Side-chain requirements of a nanobody against a Bacillales acyl-CoA thioesterase

The site on this acyl-CoA thioesterase from Bacillales posed a problem of mixed chemistry. Its strands and loops set hydrophobic side chains beside acidic and basic ones, so a binder had to cover nonpolar surface without stranding charges or backbone groups that lose their water on burial. All structures and outcomes described here were computed, with binding predicted from a model's assessment of the interface, and none was measured.

Target sequence: MAYSETTIEVRYAETDQMGVVYHANYLAWLEIGRKNFMDDLHLSYYEMEQEGYFMPVLDVSLHYVSPLRYGQNAVVRTWLKGYDGIRTIYGYEVRIEKTGHIALIGETKHACVRKDNFKPVAMRRVLKKWDNKYQELIKAGSEG

Starting nanobody: EVQLVESGGGLVQAGGSLRLSCVASGITKPALFLAWYRQPPGNERDWVATIAYGRGYYADSVKGRFTVSRDNAKNTLYLQMNSLEPEDTATYYCWDLLRDIWGQGTLVTVSS

Here is the predicted structure of the unmutated complex.
Amino acid sequence: MAYSETTIEVRYAETDQMGVVYHANYLAWLEIGRKNFMDDLHLSYYEMEQEGYFMPVLDVSLHYVSPLRYGQNAVVRTWLKGYDGIRTIYGYEVRIEKTGHIALIGETKHACVRKDNFKPVAMRRVLKKWDNKYQELIKAGSEG
Amino acid sequence: EVQLVESGGGLVQAGGSLRLSCVASGITKPALFLAWYRQPPGNERDWVATIAYGRGYYADSVKGRFTVSRDNAKNTLYLQMNSLEPEDTATYYCWDLLRDIWGQGTLVTVSS
Repeated sequence: MAYSETTIEVRYAETDQMGVVYHANYLAWLEIGRKNFMDDLHLSYYEMEQEGYFMPVLDVSLHYVSPLRYGQNAVVRTWLKGYDGIRTIYGYEVRIEKTGHIALIGETKHACVRKDNFKPVAMRRVLKKWDNKYQELIKAGSEG
Repeated sequence: EVQLVESGGGLVQAGGSLRLSCVASGITKPALFLAWYRQPPGNERDWVATIAYGRGYYADSVKGRFTVSRDNAKNTLYLQMNSLEPEDTATYYCWDLLRDIWGQGTLVTVSS
């Protein structure tokens, strides 16, 4: 299964009074991982939006396993968990770089809409470049 | 299992109004994106309206005449249809985009 990894240095501003990364800040890291995953495929949100489409988040699921702290690095692993030509599901694993321990397991679900009126559209019909790449990834995963 | 059931269709004269309902059952989270589609006799389903992030979005053909809304306490999506025209005659379906679940449809007939 193809995946991207992104290393993030924990910033002091991202920690809370308990001395750990505040739970909401992980969402920003997942976004960075997702962007880098698309970059590795030569795809971008910027290009998608220039073509007239948004890819809103429909659902987020996070499971917090162990904390991350200032002075540590996080490794965000991102992959395509599911794709049916209409909906896209990304999977995430955040690990503490030095120890390899899992800090968080996550999933985000997305669909494509027209930028101007939020009409739902099938990515396979309107974003052929994305569809071709994601179909390849899902096919390779199911055969492997 | 999530199920969607539409109701409120019927026969109405041109210029009249109807309110359609779509009741969702079996959900553990409210759907973020819900949509109304319609299928005119002998034609494909056409997009009518979406409710997303608490806001309504509309096809040009219905803008200003139709209003989409929801009542999360009742797990119900509504479509208020005003100033109905014969070309609004169709079977109306609701769709949960995330779960890819359609209702069975409710027929609206607008007579001239």

Residues are numbered sequentially along each chain, without an antibody numbering scheme. In the starting model, the binder's L32, F33, L97 and L98 gathered around target L58, while its F33, A52 and Y57 met target F118. Binder W47 and W95 lay against target P120. At the charged positions, binder K29 paired with target D59, and binder D100 with target R87. A script chose the swaps, all in the binder, and each design was made from the running best and compared with it.

1. L32G in CDR1 and L98K in CDR3 left predicted affinity about unchanged. Glycine gave up the contact with target L58. The new lysine formed a salt bridge with target D59 and, through its backbone, a hydrogen bond to target R87, but binder K29 lost its own bridge to D59. One ion pair had apparently replaced another, and neither swap was kept.

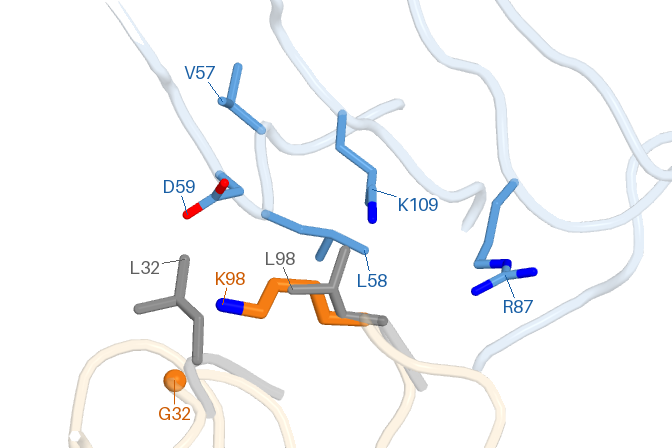
L98K and L32G near target L58, D59 and R87, with old side chains gray, new ones orange and target residues blue. Dashes in these pictures mark polar contacts in a single prediction; some don't hold up in repeat predictions, and the text doesn't count them.

2. K29W in CDR1 with Y53M in CDR2 scored below the starting design. No reliable binding geometry emerged. Tryptophan could not reproduce the salt bridge to target D59, and methionine lacked the hydroxyl of a tyrosine that had touched target P56 and hydrogen-bonded to the backbone of target V57. Either loss might have been responsible.

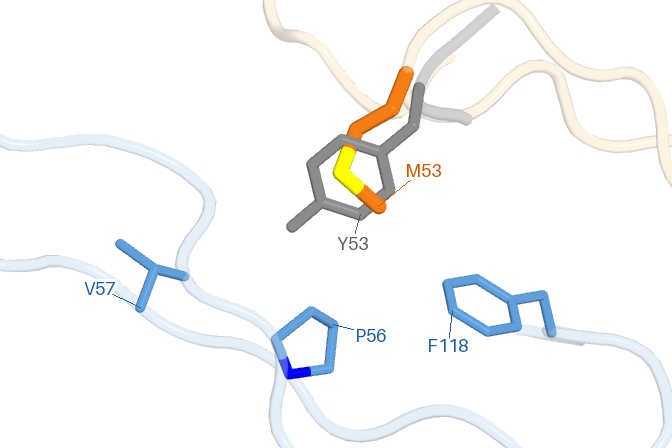
Y53M beside target P56, V57 and F118.

3. L32I with the CDR3 swap L97Q gave a far poorer predicted binder. The model could not place it with confidence. Binder L97 had nestled among target L58, A111 and P120, where a polar amide would plausibly be costly to bury, although the change of branching at position 32, also beside target L58, could have contributed.

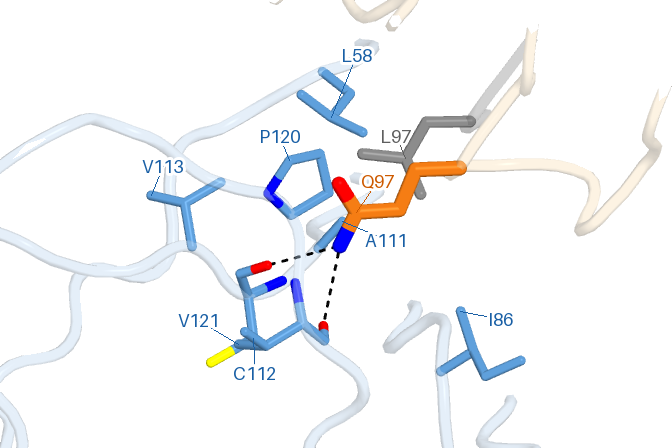
L97Q among target L58, A111 and P120.

4. Y53G with R99N in CDR3 ranked lower. Its orientation on the target was uncertain. Binder R99 had only grazed target R87, whereas Y53 had reached target P56 and V57, making the missing tyrosine the likelier, though unproven, cause.

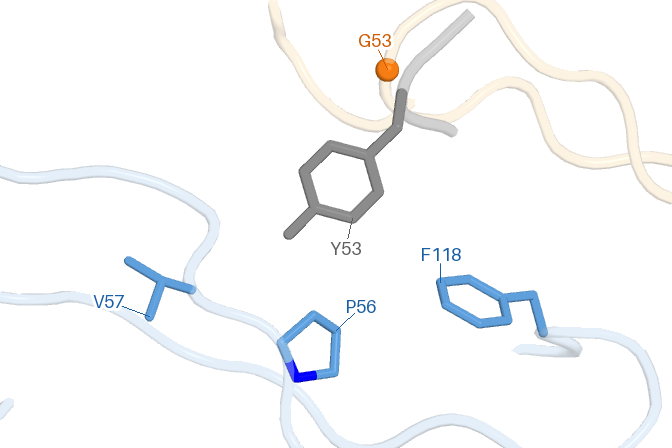
Y53G next to target P56, V57 and F118.

5. Y57L in CDR2 and W95V in CDR3 made predicted affinity much lower. Again no dependable complex was obtained. Binder Y57 had rested on target N117 and F118, and W95 on target P120. Smaller aliphatic groups probably covered this loop less well than the broad rings, but their separate effects were unknown.

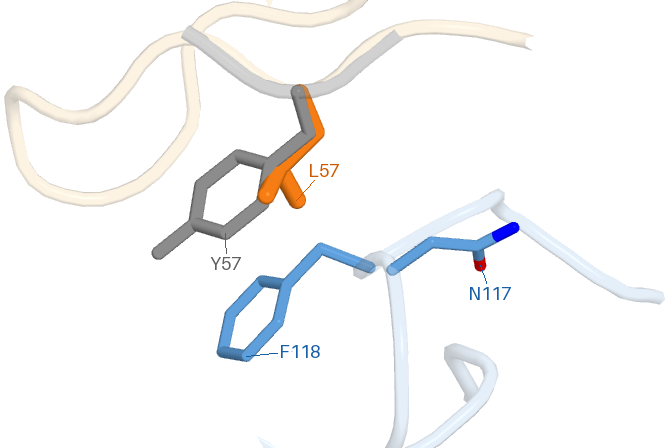
Y57L by target N117 and F118, with the variant superimposed on the earlier design's pose.

6. L98N alone scored level with the starting design. Leucine's contacts with target L58, D59 and K109 gave way to a hydrogen bond to the L58 backbone and another from the binder's backbone to target R87. Polar bonding seemed to offset the lost packing, and the starting design remained the running best.

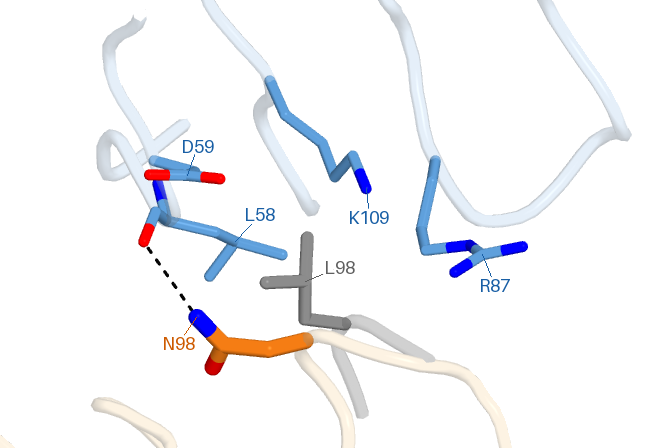
L98N near target L58, D59, R87 and K109.

7. A52L in CDR2 ranked higher and became the running best. Alanine had touched only target F118, whereas leucine spanned both F118 and P56, probably filling a nonpolar space that a methyl group left open. Neighbouring contacts shifted too: binder F33 left target F118, L97 exchanged target L58 for R87, and L98 moved off target D59.

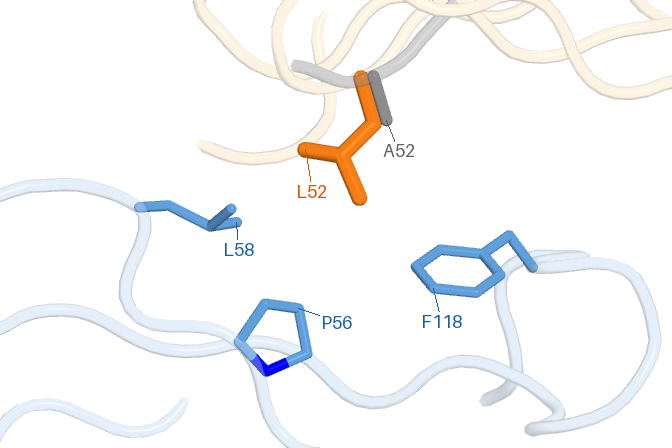
A52L with target P56, L58 and F118.

8. L52V with Y53G scored far below the new running best. The shorter valine lost target P56 and scarcely reached F118, while glycine abandoned the hydrogen bond to the target V57 backbone. With adjacent positions both shortened, CDR2 apparently lost much of its hold, and CDR3 contacts also rearranged.

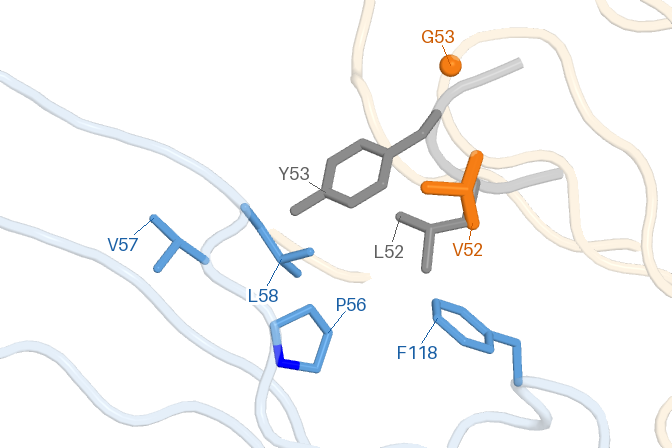
L52V and Y53G opposite target P56, V57 and F118.

9. L32I with L98N was superior by the score, and both swaps were carried forward. Each new residue still touched target L58, and the backbone of N98 bonded to target R87 as binder L97 relinquished that role. Binder T50 gained a hydrogen bond to the target F118 backbone, F33 reached target A111, and W95 moved from target P120 to I86. This suggested a broader resettling of the interface. L98N had been neutral on an earlier background, so neither swap could take sole credit.

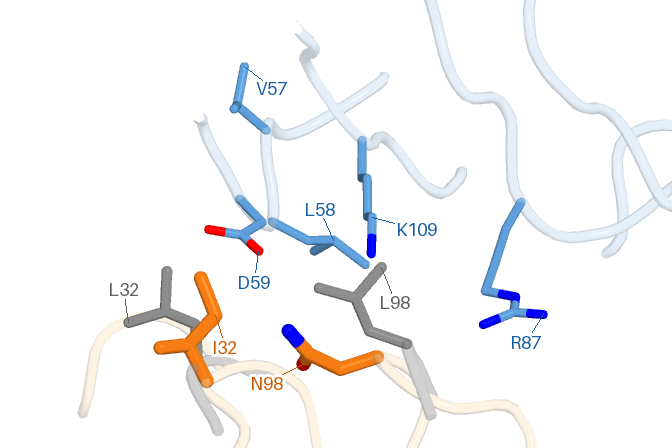
L98N and L32I around target L58, D59 and R87.

10. T50Y in CDR2 ranked much lower. The model found no convincing placement for it. Threonine had sat close enough to bond to the target F118 backbone, and a bulky phenol probably could not fit that space, despite also carrying a hydroxyl.

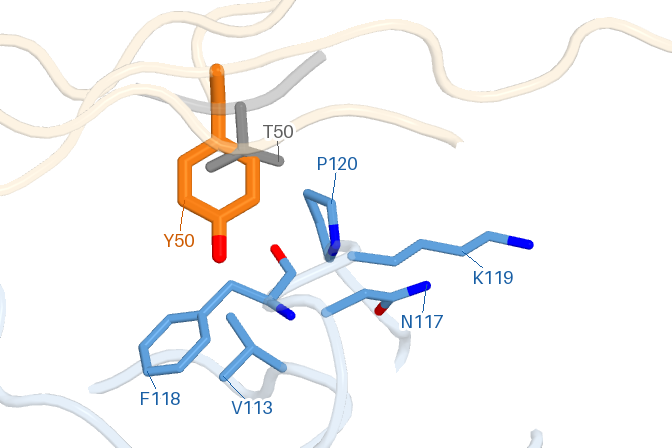
T50Y against target F118, K119 and P120, with the variant overlaid on the earlier design's pose.

11. F33L in CDR1 with R55K in CDR2 gave a better predicted binder, which became the running best. Phenylalanine had touched target L58, A111, V113 and P120, while leucine retained only L58 and V113. Neither basic residue at position 55 engaged the target persistently. The smaller leucine may have fitted more comfortably, but the contacts did not explain the gain and the swaps were not separated.

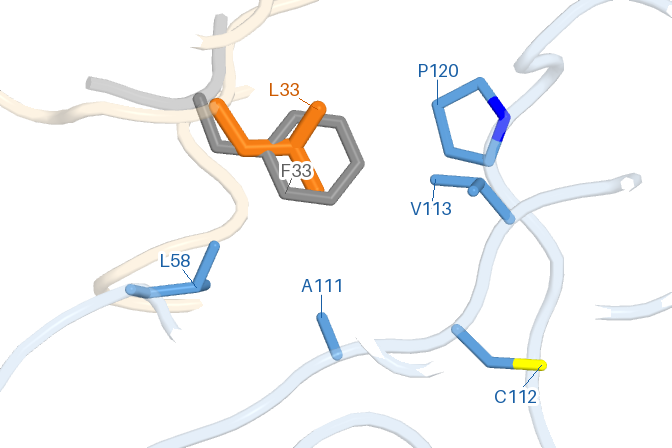
F33L amid target L58, A111, V113 and P120.

12. With Y53T and N98Y, predicted affinity was far lower. Threonine did not reach the target V57 backbone. The new tyrosine met target D59 and hydrogen-bonded to K109, but gave up target L58 and the backbone bond to R87. Binder L33, L52 and W95 also lost packing, suggesting that the new contacts were poor compensation.

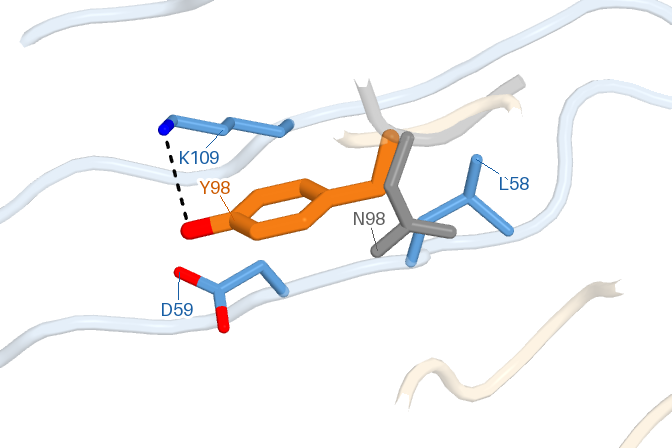
N98Y alongside target L58, D59 and K109.

13. Y53K with Y57R was greatly inferior by the score. Lysine found no lasting partner, so the bond to the target V57 backbone disappeared. Arginine kept binder position 57 against target F118 and added N117. The lost bond, or extra positive charge beside a largely nonpolar patch, may have outweighed that addition.

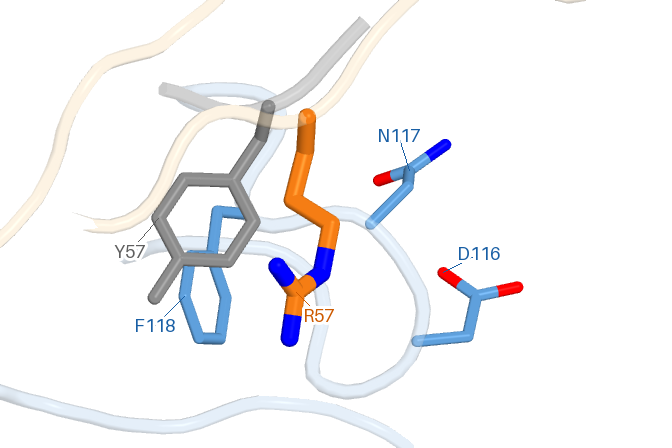
Y57R near target D116, N117 and F118.

14. T50S scored below the running best. Serine touched target P120 but, despite keeping a hydroxyl, lost the bond to the target F118 backbone, and binder L33 slipped off target V113. Threonine's methyl group may have oriented its hydroxyl. Together with T50Y, this pointed to a closely fitted position.

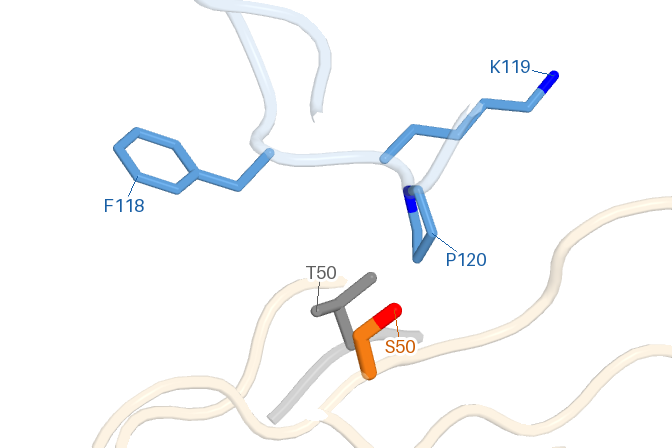
T50S beside target F118, K119 and P120.

15. Y57F with R99N ranked about equally and was not retained. Phenylalanine lay on target F118 as tyrosine had, and asparagine, like arginine, only brushed target R87. The hydroxyl at binder position 57 and the charge at 99 therefore appeared dispensable.

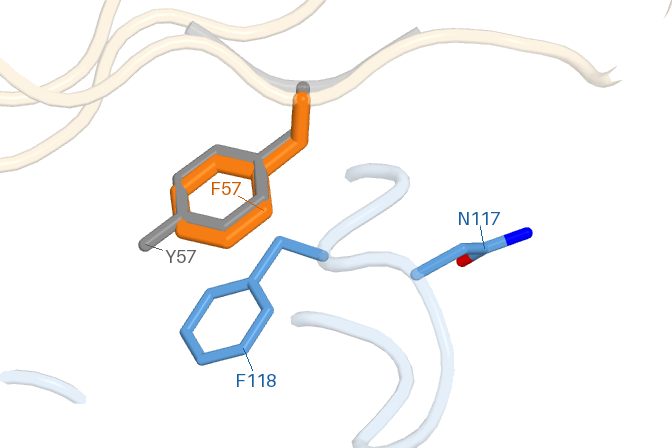
Y57F with target N117 and F118.

16. L33M with N98W produced a poorer predicted binder. Methionine kept target L58 but traded V113 for P120. Tryptophan spread over target L58, R87, I89 and K109 and preserved the backbone bond to R87. However, binder K29 lost its salt bridge, T50 its hydrogen bond and W95 its contact with target I86. Broader local packing seemed to come at the expense of the surrounding interface.

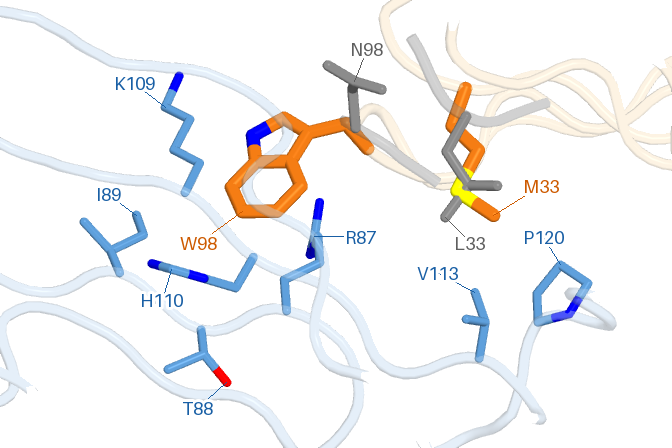
N98W and L33M with target R87, I89, K109, V113 and P120.

17. Y53G alone was inferior by the score. The hydrogen bond to the target V57 backbone vanished and binder L33 lost target V113, although binder Y57 gained target N117. This isolated swap supported the inference that losing Y53 had contributed to the lower ranking of the paired designs that replaced it.

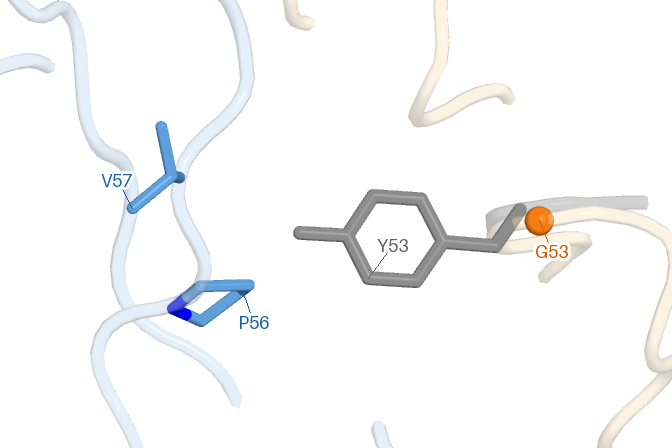
Y53G facing target P56 and V57.

The best design overall was design 11, carrying L32I, F33L, A52L, R55K and L98N. It ranked far higher than the starting nanobody, and its interface was predicted with confidence.

Final nanobody: EVQLVESGGGLVQAGGSLRLSCVASGITKPAILLAWYRQPPGNERDWVATILYGKGYYADSVKGRFTVSRDNAKNTLYLQMNSLEPEDTATYYCWDLNRDIWGQGTLVTVSS

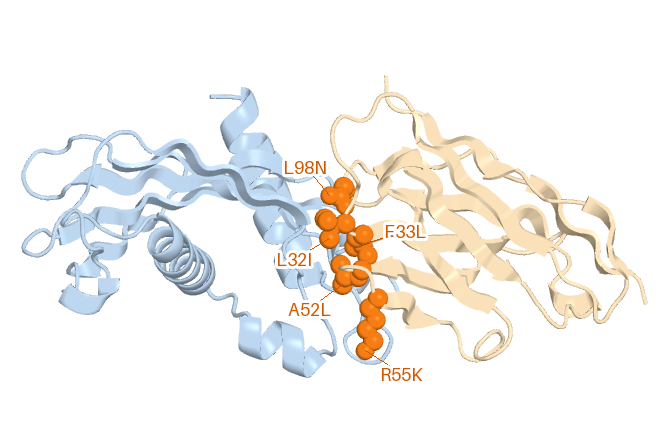
The whole final complex, with the target pale blue, the binder pale orange and side chains differing from the start shown as orange spheres.

The predictions favored a binder that fitted the nonpolar surface closely while bonding to exposed target backbone. The clearest evidence was in CDR2: leucine at 52 to span target P56 and F118, tyrosine at 53 to reach the target V57 backbone, and threonine at 50 to reach the target F118 backbone. An aromatic ring at binder position 57, either tyrosine or phenylalanine, suited target F118.

Around target L58, the favored combination was binder I32, L33 and N98, although each arrived with another swap. Binder W95 covered target I86, and L97, A35 and W47 surrounded target P120, whose backbone bonded to binder Y37. Binder K29 supplied the countercharge to target D59, while D100 lay against target R87, with an untested like-charge approach to target D84. Binder positions 55 and 99 showed little direct involvement.

The predictions argued against replacing binder Y53, or either enlarging or trimming T50. On the weaker evidence of paired swaps, they also disfavored shortening L52, making L97 polar, removing the charge at 29 or the rings at 57 and 95, and placing a large aromatic at 98.